Designing a nanobody against a bacterial 2Fe-2S ferredoxin-type protein

A glutamate at the end of a short, very acidic helix is the most distinctive residue of this site, which also takes in neighbouring strands and loops. The target is a bacterial 2Fe-2S ferredoxin-type domain-containing protein, and the binder is a nanobody (VHH).

Target sequence: MLVKSEGTNSQIEVIVDGDSHHFELAENGDTILDAAIAIDADVPFACKGGVCCACKAKVMEGSVKMDVNYALDEDEVEEGYILTCQSHPTSDKVVIDFDEI

Starting nanobody: EVQLVESGGGLVQAGGSLRLSCAASGFTFMGRGVTWYRQAPGKEREWVAAIRNDGSEKYADSVKGRFTISRDNSKNTVYLQMNSLKPEDTAVYYCNVIYGDEDLIISIYWGQGTQVTVSS

Every structure and binding effect here is predicted by computer, and none is measured. Numbering runs sequentially along each chain, without an antibody scheme. Each round mutates the baseline, meaning the best nanobody so far.

1. Ile108Ala shortens a side chain in CDR3. The starting design has no reliable pose, so the isoleucine's contacts are unknown. The model suggests that Ile108Ala leaves affinity for the target higher than before. Ala108 sits against target Val59 and Met60 and forms a backbone hydrogen bond with target Gly62. A small side chain probably lets the two backbones approach each other. This becomes the baseline.

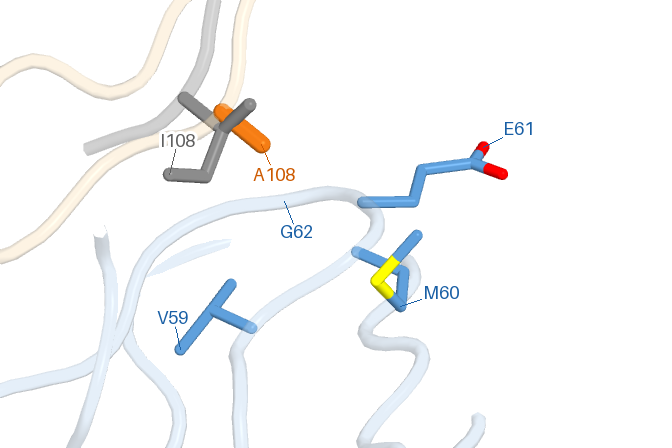
Ile108Ala beside target Val59, Met60, Glu61 and Gly62, with the old side chain gray, the new one orange and target residues blue. In every panel, a dashed line is a polar contact in that particular model; the text follows the consensus of the predictions, so the two can differ.

2. Asp101Thr and Ile105Pro both change CDR3, where Asp101 has no consistent partner and Ile105 rests on target Lys65. Under this pair, the interface is predicted to become weaker. The model cannot place the variant with confidence. Proline may distort a stretch that runs along the target's backbone, but the two mutations cannot be separated. Both are dropped.

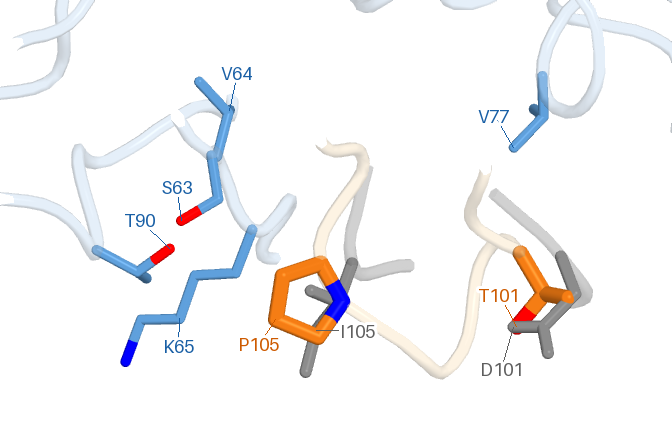
Ile105Pro and Asp101Thr, shown with target Ser63, Val64, Lys65, Val77 and Thr90.

3. Ile106Asn replaces a CDR3 residue that hydrogen-bonds backbone to backbone with target Val64 and nestles among target Met66, Val77, Gly80 and Ile82. The change decreases the nanobody's predicted affinity. No dependable pose remains, plausibly because a polar amide is a poor partner for this greasy patch. Ile106 stays.

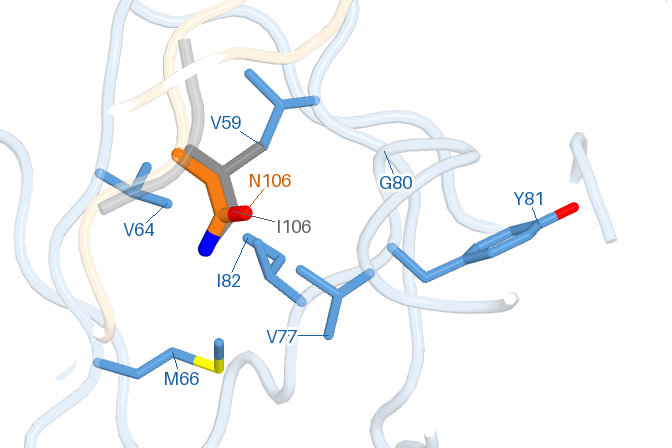
Ile106Asn among target Val59, Val64, Met66, Val77, Gly80 and Ile82.

4. Arg52Asn in CDR2 comes with Glu102Lys in CDR3. Arg52 forms a salt bridge with target Glu79, while Glu102 makes no lasting contact. Modelled binding after these mutations is worse than that of the baseline, and the pose is uncertain. Losing the salt bridge is a reasonable suspect, though the charge reversal at 102 could also matter. Neither is kept.

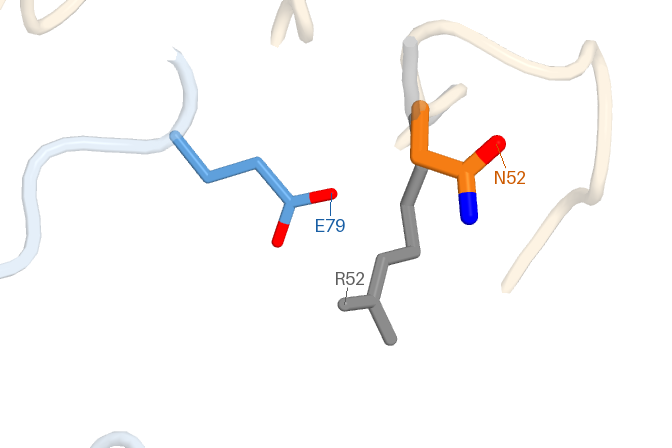
Arg52Asn near target Glu79, with the variant overlaid on the earlier design's pose.

5. Asp101Lys and Ile106Trp alter the uncommitted aspartate and the isoleucine in the target's hydrophobic patch. The model suggests that they leave affinity far lower than before. There is no trustworthy pose to inspect. Tryptophan may be too large for the space between target Met66 and Ile82, but the lysine's share is unknown. The baseline stands.

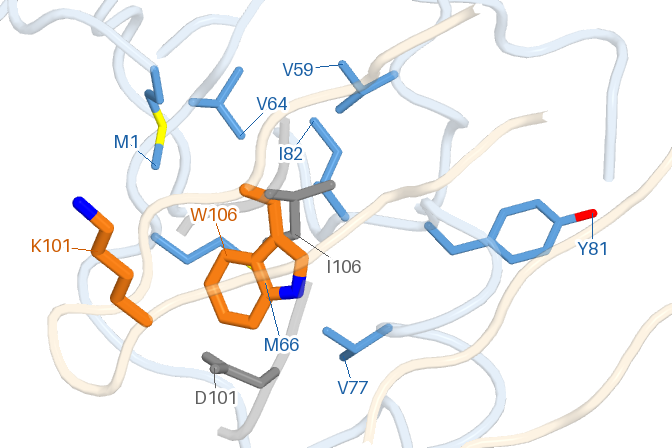
Ile106Trp and Asp101Lys, shown with target residues including Val64, Met66, Val77 and Ile82.

6. Ala108Trp puts a large ring in place of the methyl group lying against target Val59 and Met60. Under this mutation, the computed interface becomes much weaker. The nanobody no longer docks convincingly. Together with round 1, this suggests that bulk here obstructs the backbone pairing with target Gly62. Ala108 stays.

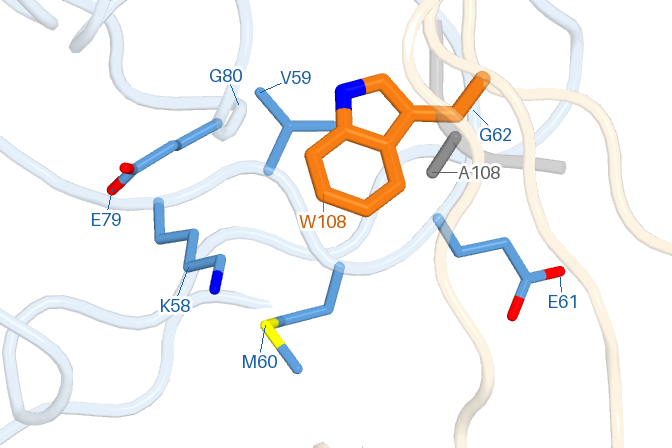
Ala108Trp beside target residues including Lys58, Val59, Met60 and Gly62.

7. Arg52Pro, Asp101Ile and Ile106Met arrive together. Arg52 pairs with target Glu79, Asp101 has no regular contact, and Ile106 occupies the hydrophobic patch. The combination decreases predicted affinity and leaves the binding position unresolved. Proline cannot replace the salt bridge, and flexible methionine may fit less snugly than isoleucine, but no single mutation can be blamed. All are discarded.

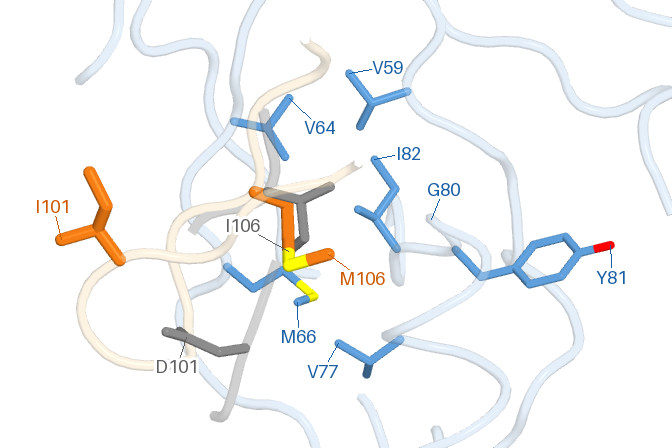
Ile106Met and Asp101Ile, shown with target residues including Val64, Met66, Val77 and Ile82.

8. Ser107Asp adds a negative charge in CDR3, where the serine touches target Ser63. Predicted binding is worse than that of the baseline, with no clear pose. An extra carboxylate may be unwelcome on an already acidic target, although no contact confirms this. Ser107 stays.

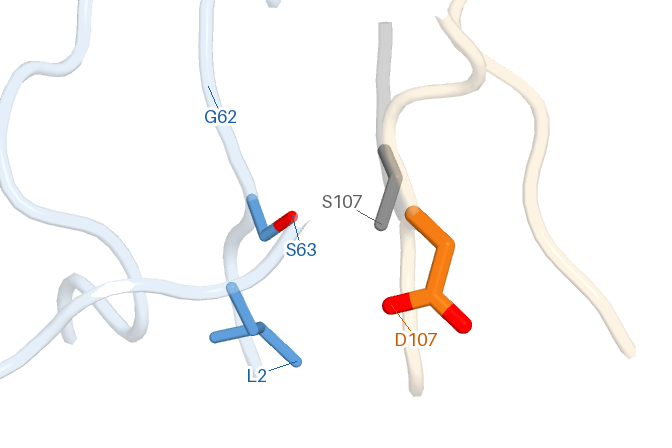
Ser107Asp with target Leu2, Gly62 and Ser63.

9. Ile98Asn changes a CDR3 residue that leans on target Glu78, Glu79 and Gly80. The model suggests that affinity stays about where it was. Asn98 still meets target Glu79 and Gly80, gives up Glu78, and hydrogen-bonds to the backbone of target Val59. The new bond may offset the lost packing. The baseline keeps Ile98.

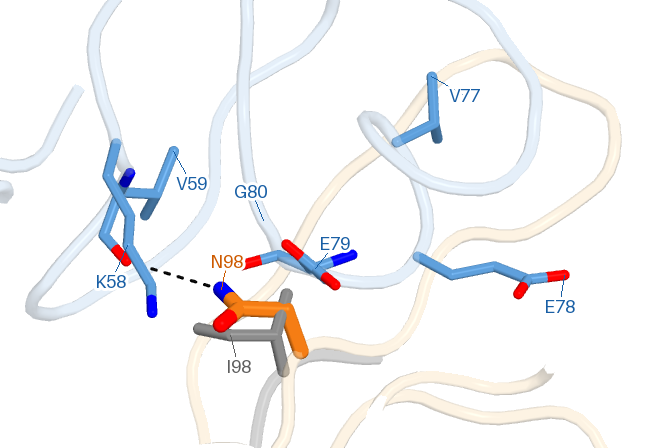
Ile98Asn with target Lys58, Val59 and Val77 through Gly80.

10. Gly33Tyr adds a side chain in CDR1, where the glycine has no stable contact. Under this mutation, the interface is predicted to become stronger. Tyr33 lies against target Glu78 and Glu79, and the nanobody's Ser107 gains a hydrogen bond to target Ser63. The ring probably helps by covering the glutamates' carbon chains, which glycine cannot reach. Tyr33 joins the baseline.

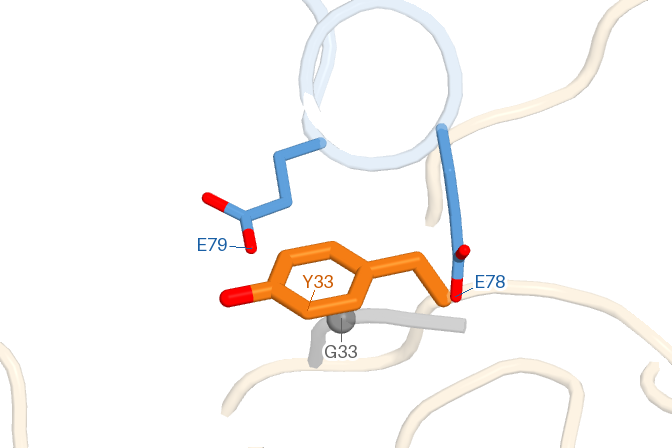
Gly33Tyr next to target Glu78 and Glu79.

11. Arg52His and Asn53Val are neighbours in CDR2. Arg52 now makes salt bridges with target Asp75, Glu78 and Glu79, and Asn53 touches target Glu78. The pair does not appreciably alter predicted affinity. His52 contacts and hydrogen-bonds to target Glu79, while Val53 rests on target Glu78. The salt bridges therefore seem replaceable, at least with Tyr33 present. The baseline is unchanged.

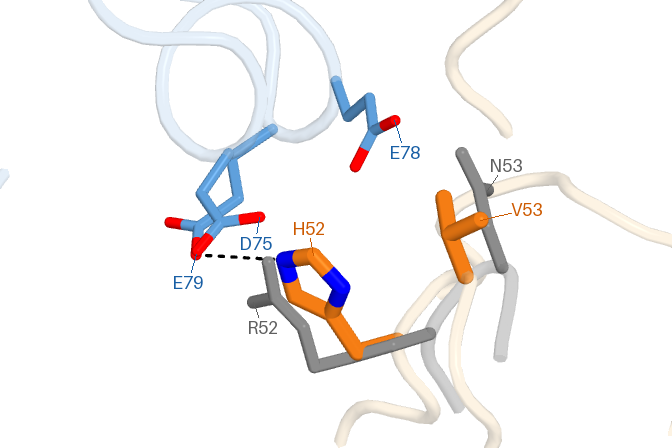
Arg52His and Asn53Val with target Asp75, Glu78 and Glu79.

12. Leu104Gly and Ile105Tyr return to CDR3. Leu104 touches target Met66 and Val68 and shares a backbone hydrogen bond with that methionine, while Ile105 lies on target Lys65. Modelled binding afterwards is better than that of the baseline. Gly104 keeps the backbone bond without the packing, and Tyr105 takes over against target Lys65. The nanobody's Asp103 gains a backbone hydrogen bond to that lysine, while its Ser107 loses the bond to target Ser63. Glycine may let the loop settle, or the ring may suit the lysine's long chain, but the credit cannot be divided. Both are carried forward.

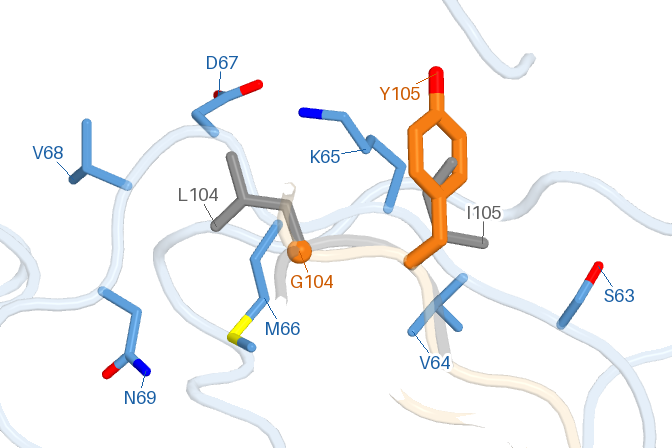
Leu104Gly and Ile105Tyr along target Ser63 through Asn69.

13. Asp103Tyr swaps the CDR3 residue with the backbone hydrogen bond to target Lys65. The model suggests that affinity remains roughly unchanged. Tyr103 makes the same bond and adds nothing, so the side chain here probably matters little. Asp103 stays.

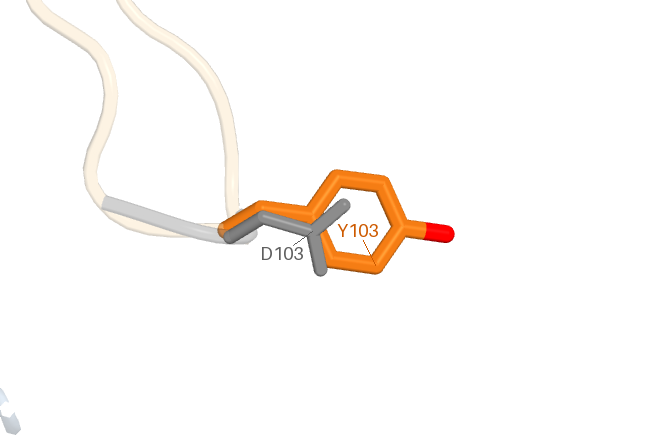
Asp103Tyr, with no target residue near enough to be drawn.

14. Ile98Arg introduces a positive charge where the isoleucine contacts target Glu79 and Gly80. Under this mutation, the predicted interface becomes weaker. Arg98 hydrogen-bonds to the backbone of target Glu79 and touches target Gly80, but also presses against target Lys58. Elsewhere, the nanobody's Tyr105 reaches target Thr90. Repulsion from the lysine is the likely cost, which fits the tolerance of neutral asparagine in round 9. Ile98 stays.

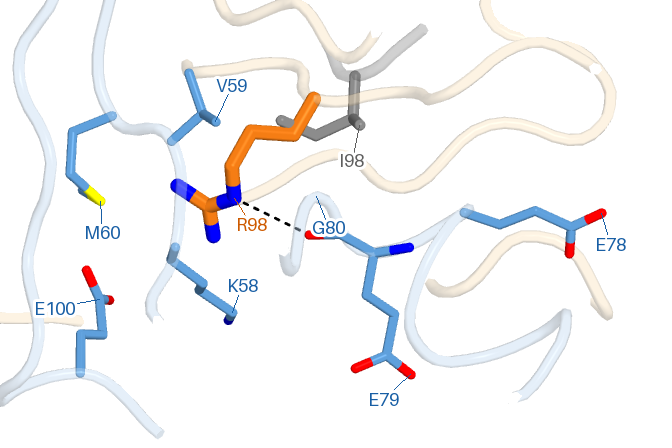
Ile98Arg with target residues including Lys58, Glu79 and Gly80.

15. Asn53Thr is paired with Ala108Ile. Asn53 hydrogen-bonds to target Glu78, and Ala108 fits against target Val59, Met60 and Glu61 while pairing with the Gly62 backbone. These changes sharply decrease predicted affinity, and no credible pose emerges. Rounds 1 and 6 point to crowding at 108, though the threonine may contribute. Both are dropped.

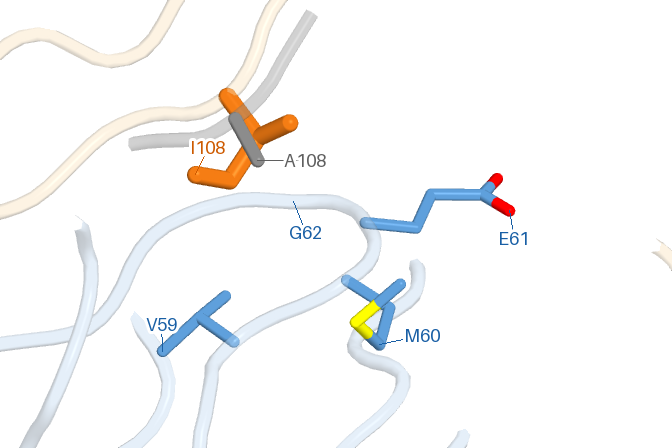
Ala108Ile beside target Val59 through Gly62.

16. Tyr33Lys and Asn53Ser alter the ring on target Glu78 and Glu79 and the amide bonded to Glu78. Computed binding is far worse than that of the baseline. Lys33 touches target Glu78 and forms a salt bridge with Glu79, but Ser53 only grazes Glu78. In CDR3, Ile98 picks up target Glu78 and Tyr105 target Thr90, while Ile106 loses target Val59. The new charge pair apparently cannot make up for losing the ring and the hydrogen bond together. The baseline stands.

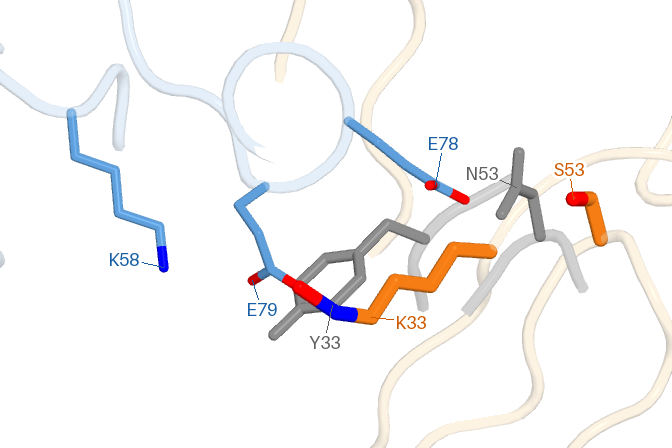
Tyr33Lys and Asn53Ser with target Lys58, Glu78 and Glu79.

17. Arg52Tyr and Asn53Arg in CDR2 come with Gly100Ser in CDR3. Arg52 has a salt bridge to target Glu79, Asn53 a hydrogen bond to target Glu78, and Gly100 just brushes target Val77. The model suggests that the trio leaves affinity higher than before. Tyr52 covers both glutamates and hydrogen-bonds to Glu79. Arg53 lies along Glu78, making a salt bridge and a backbone hydrogen bond with it. Ser100 only skims target Val77 and Glu78, and Tyr105 gains target Thr90. Combining ring packing with a charge pair may explain the gain, but no mutation is tested alone. All three are kept.

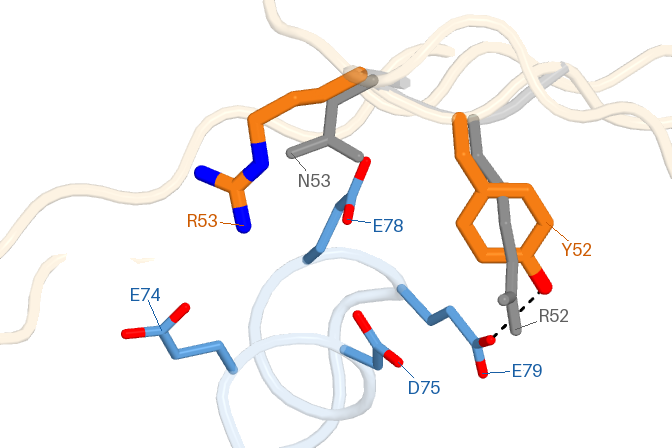
Arg52Tyr and Asn53Arg with target Glu74, Asp75, Glu78 and Glu79.

The round 17 design is the best overall. It is predicted to bind far better than the start, with moderate confidence in the modelled interface.

Final nanobody: EVQLVESGGGLVQAGGSLRLSCAASGFTFMGRYVTWYRQAPGKEREWVAAIYRDGSEKYADSVKGRFTISRDNSKNTVYLQMNSLKPEDTAVYYCNVIYSDEDGYISAYWGQGTQVTVSS

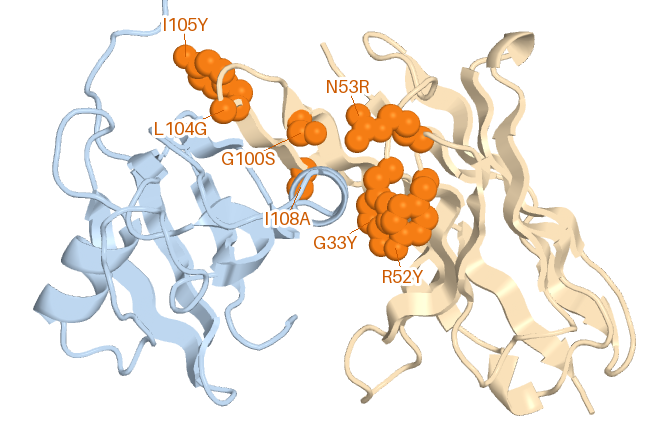
The final complex, with the target pale blue, the nanobody pale orange and side chains that differ from the start as orange spheres.

So what does this target want? The predictions favor a CDR3 that runs along its exposed backbone, with nanobody residues 104, 106 and 108 hydrogen-bonding to target Met66, Val64 and Gly62. They favor isoleucine at 106 for the hydrophobic patch, a small side chain at 108, and serine over aspartate at 107. Gly104 and Tyr105 are supported as a pair, and the framework's Trp110 adds packing and a hydrogen bond at target Met60.

At target Glu78 and Glu79, the predictions favor tyrosine at nanobody position 33, along with Tyr52 and Arg53, whose support comes only in combination. Position 98 does best uncharged, while 103 appears tolerant. The things to avoid are bulk at 108, a polar residue at 106, a positive charge next to target Lys58, and the assumption that any salt bridge to the acidic helix will improve predicted binding.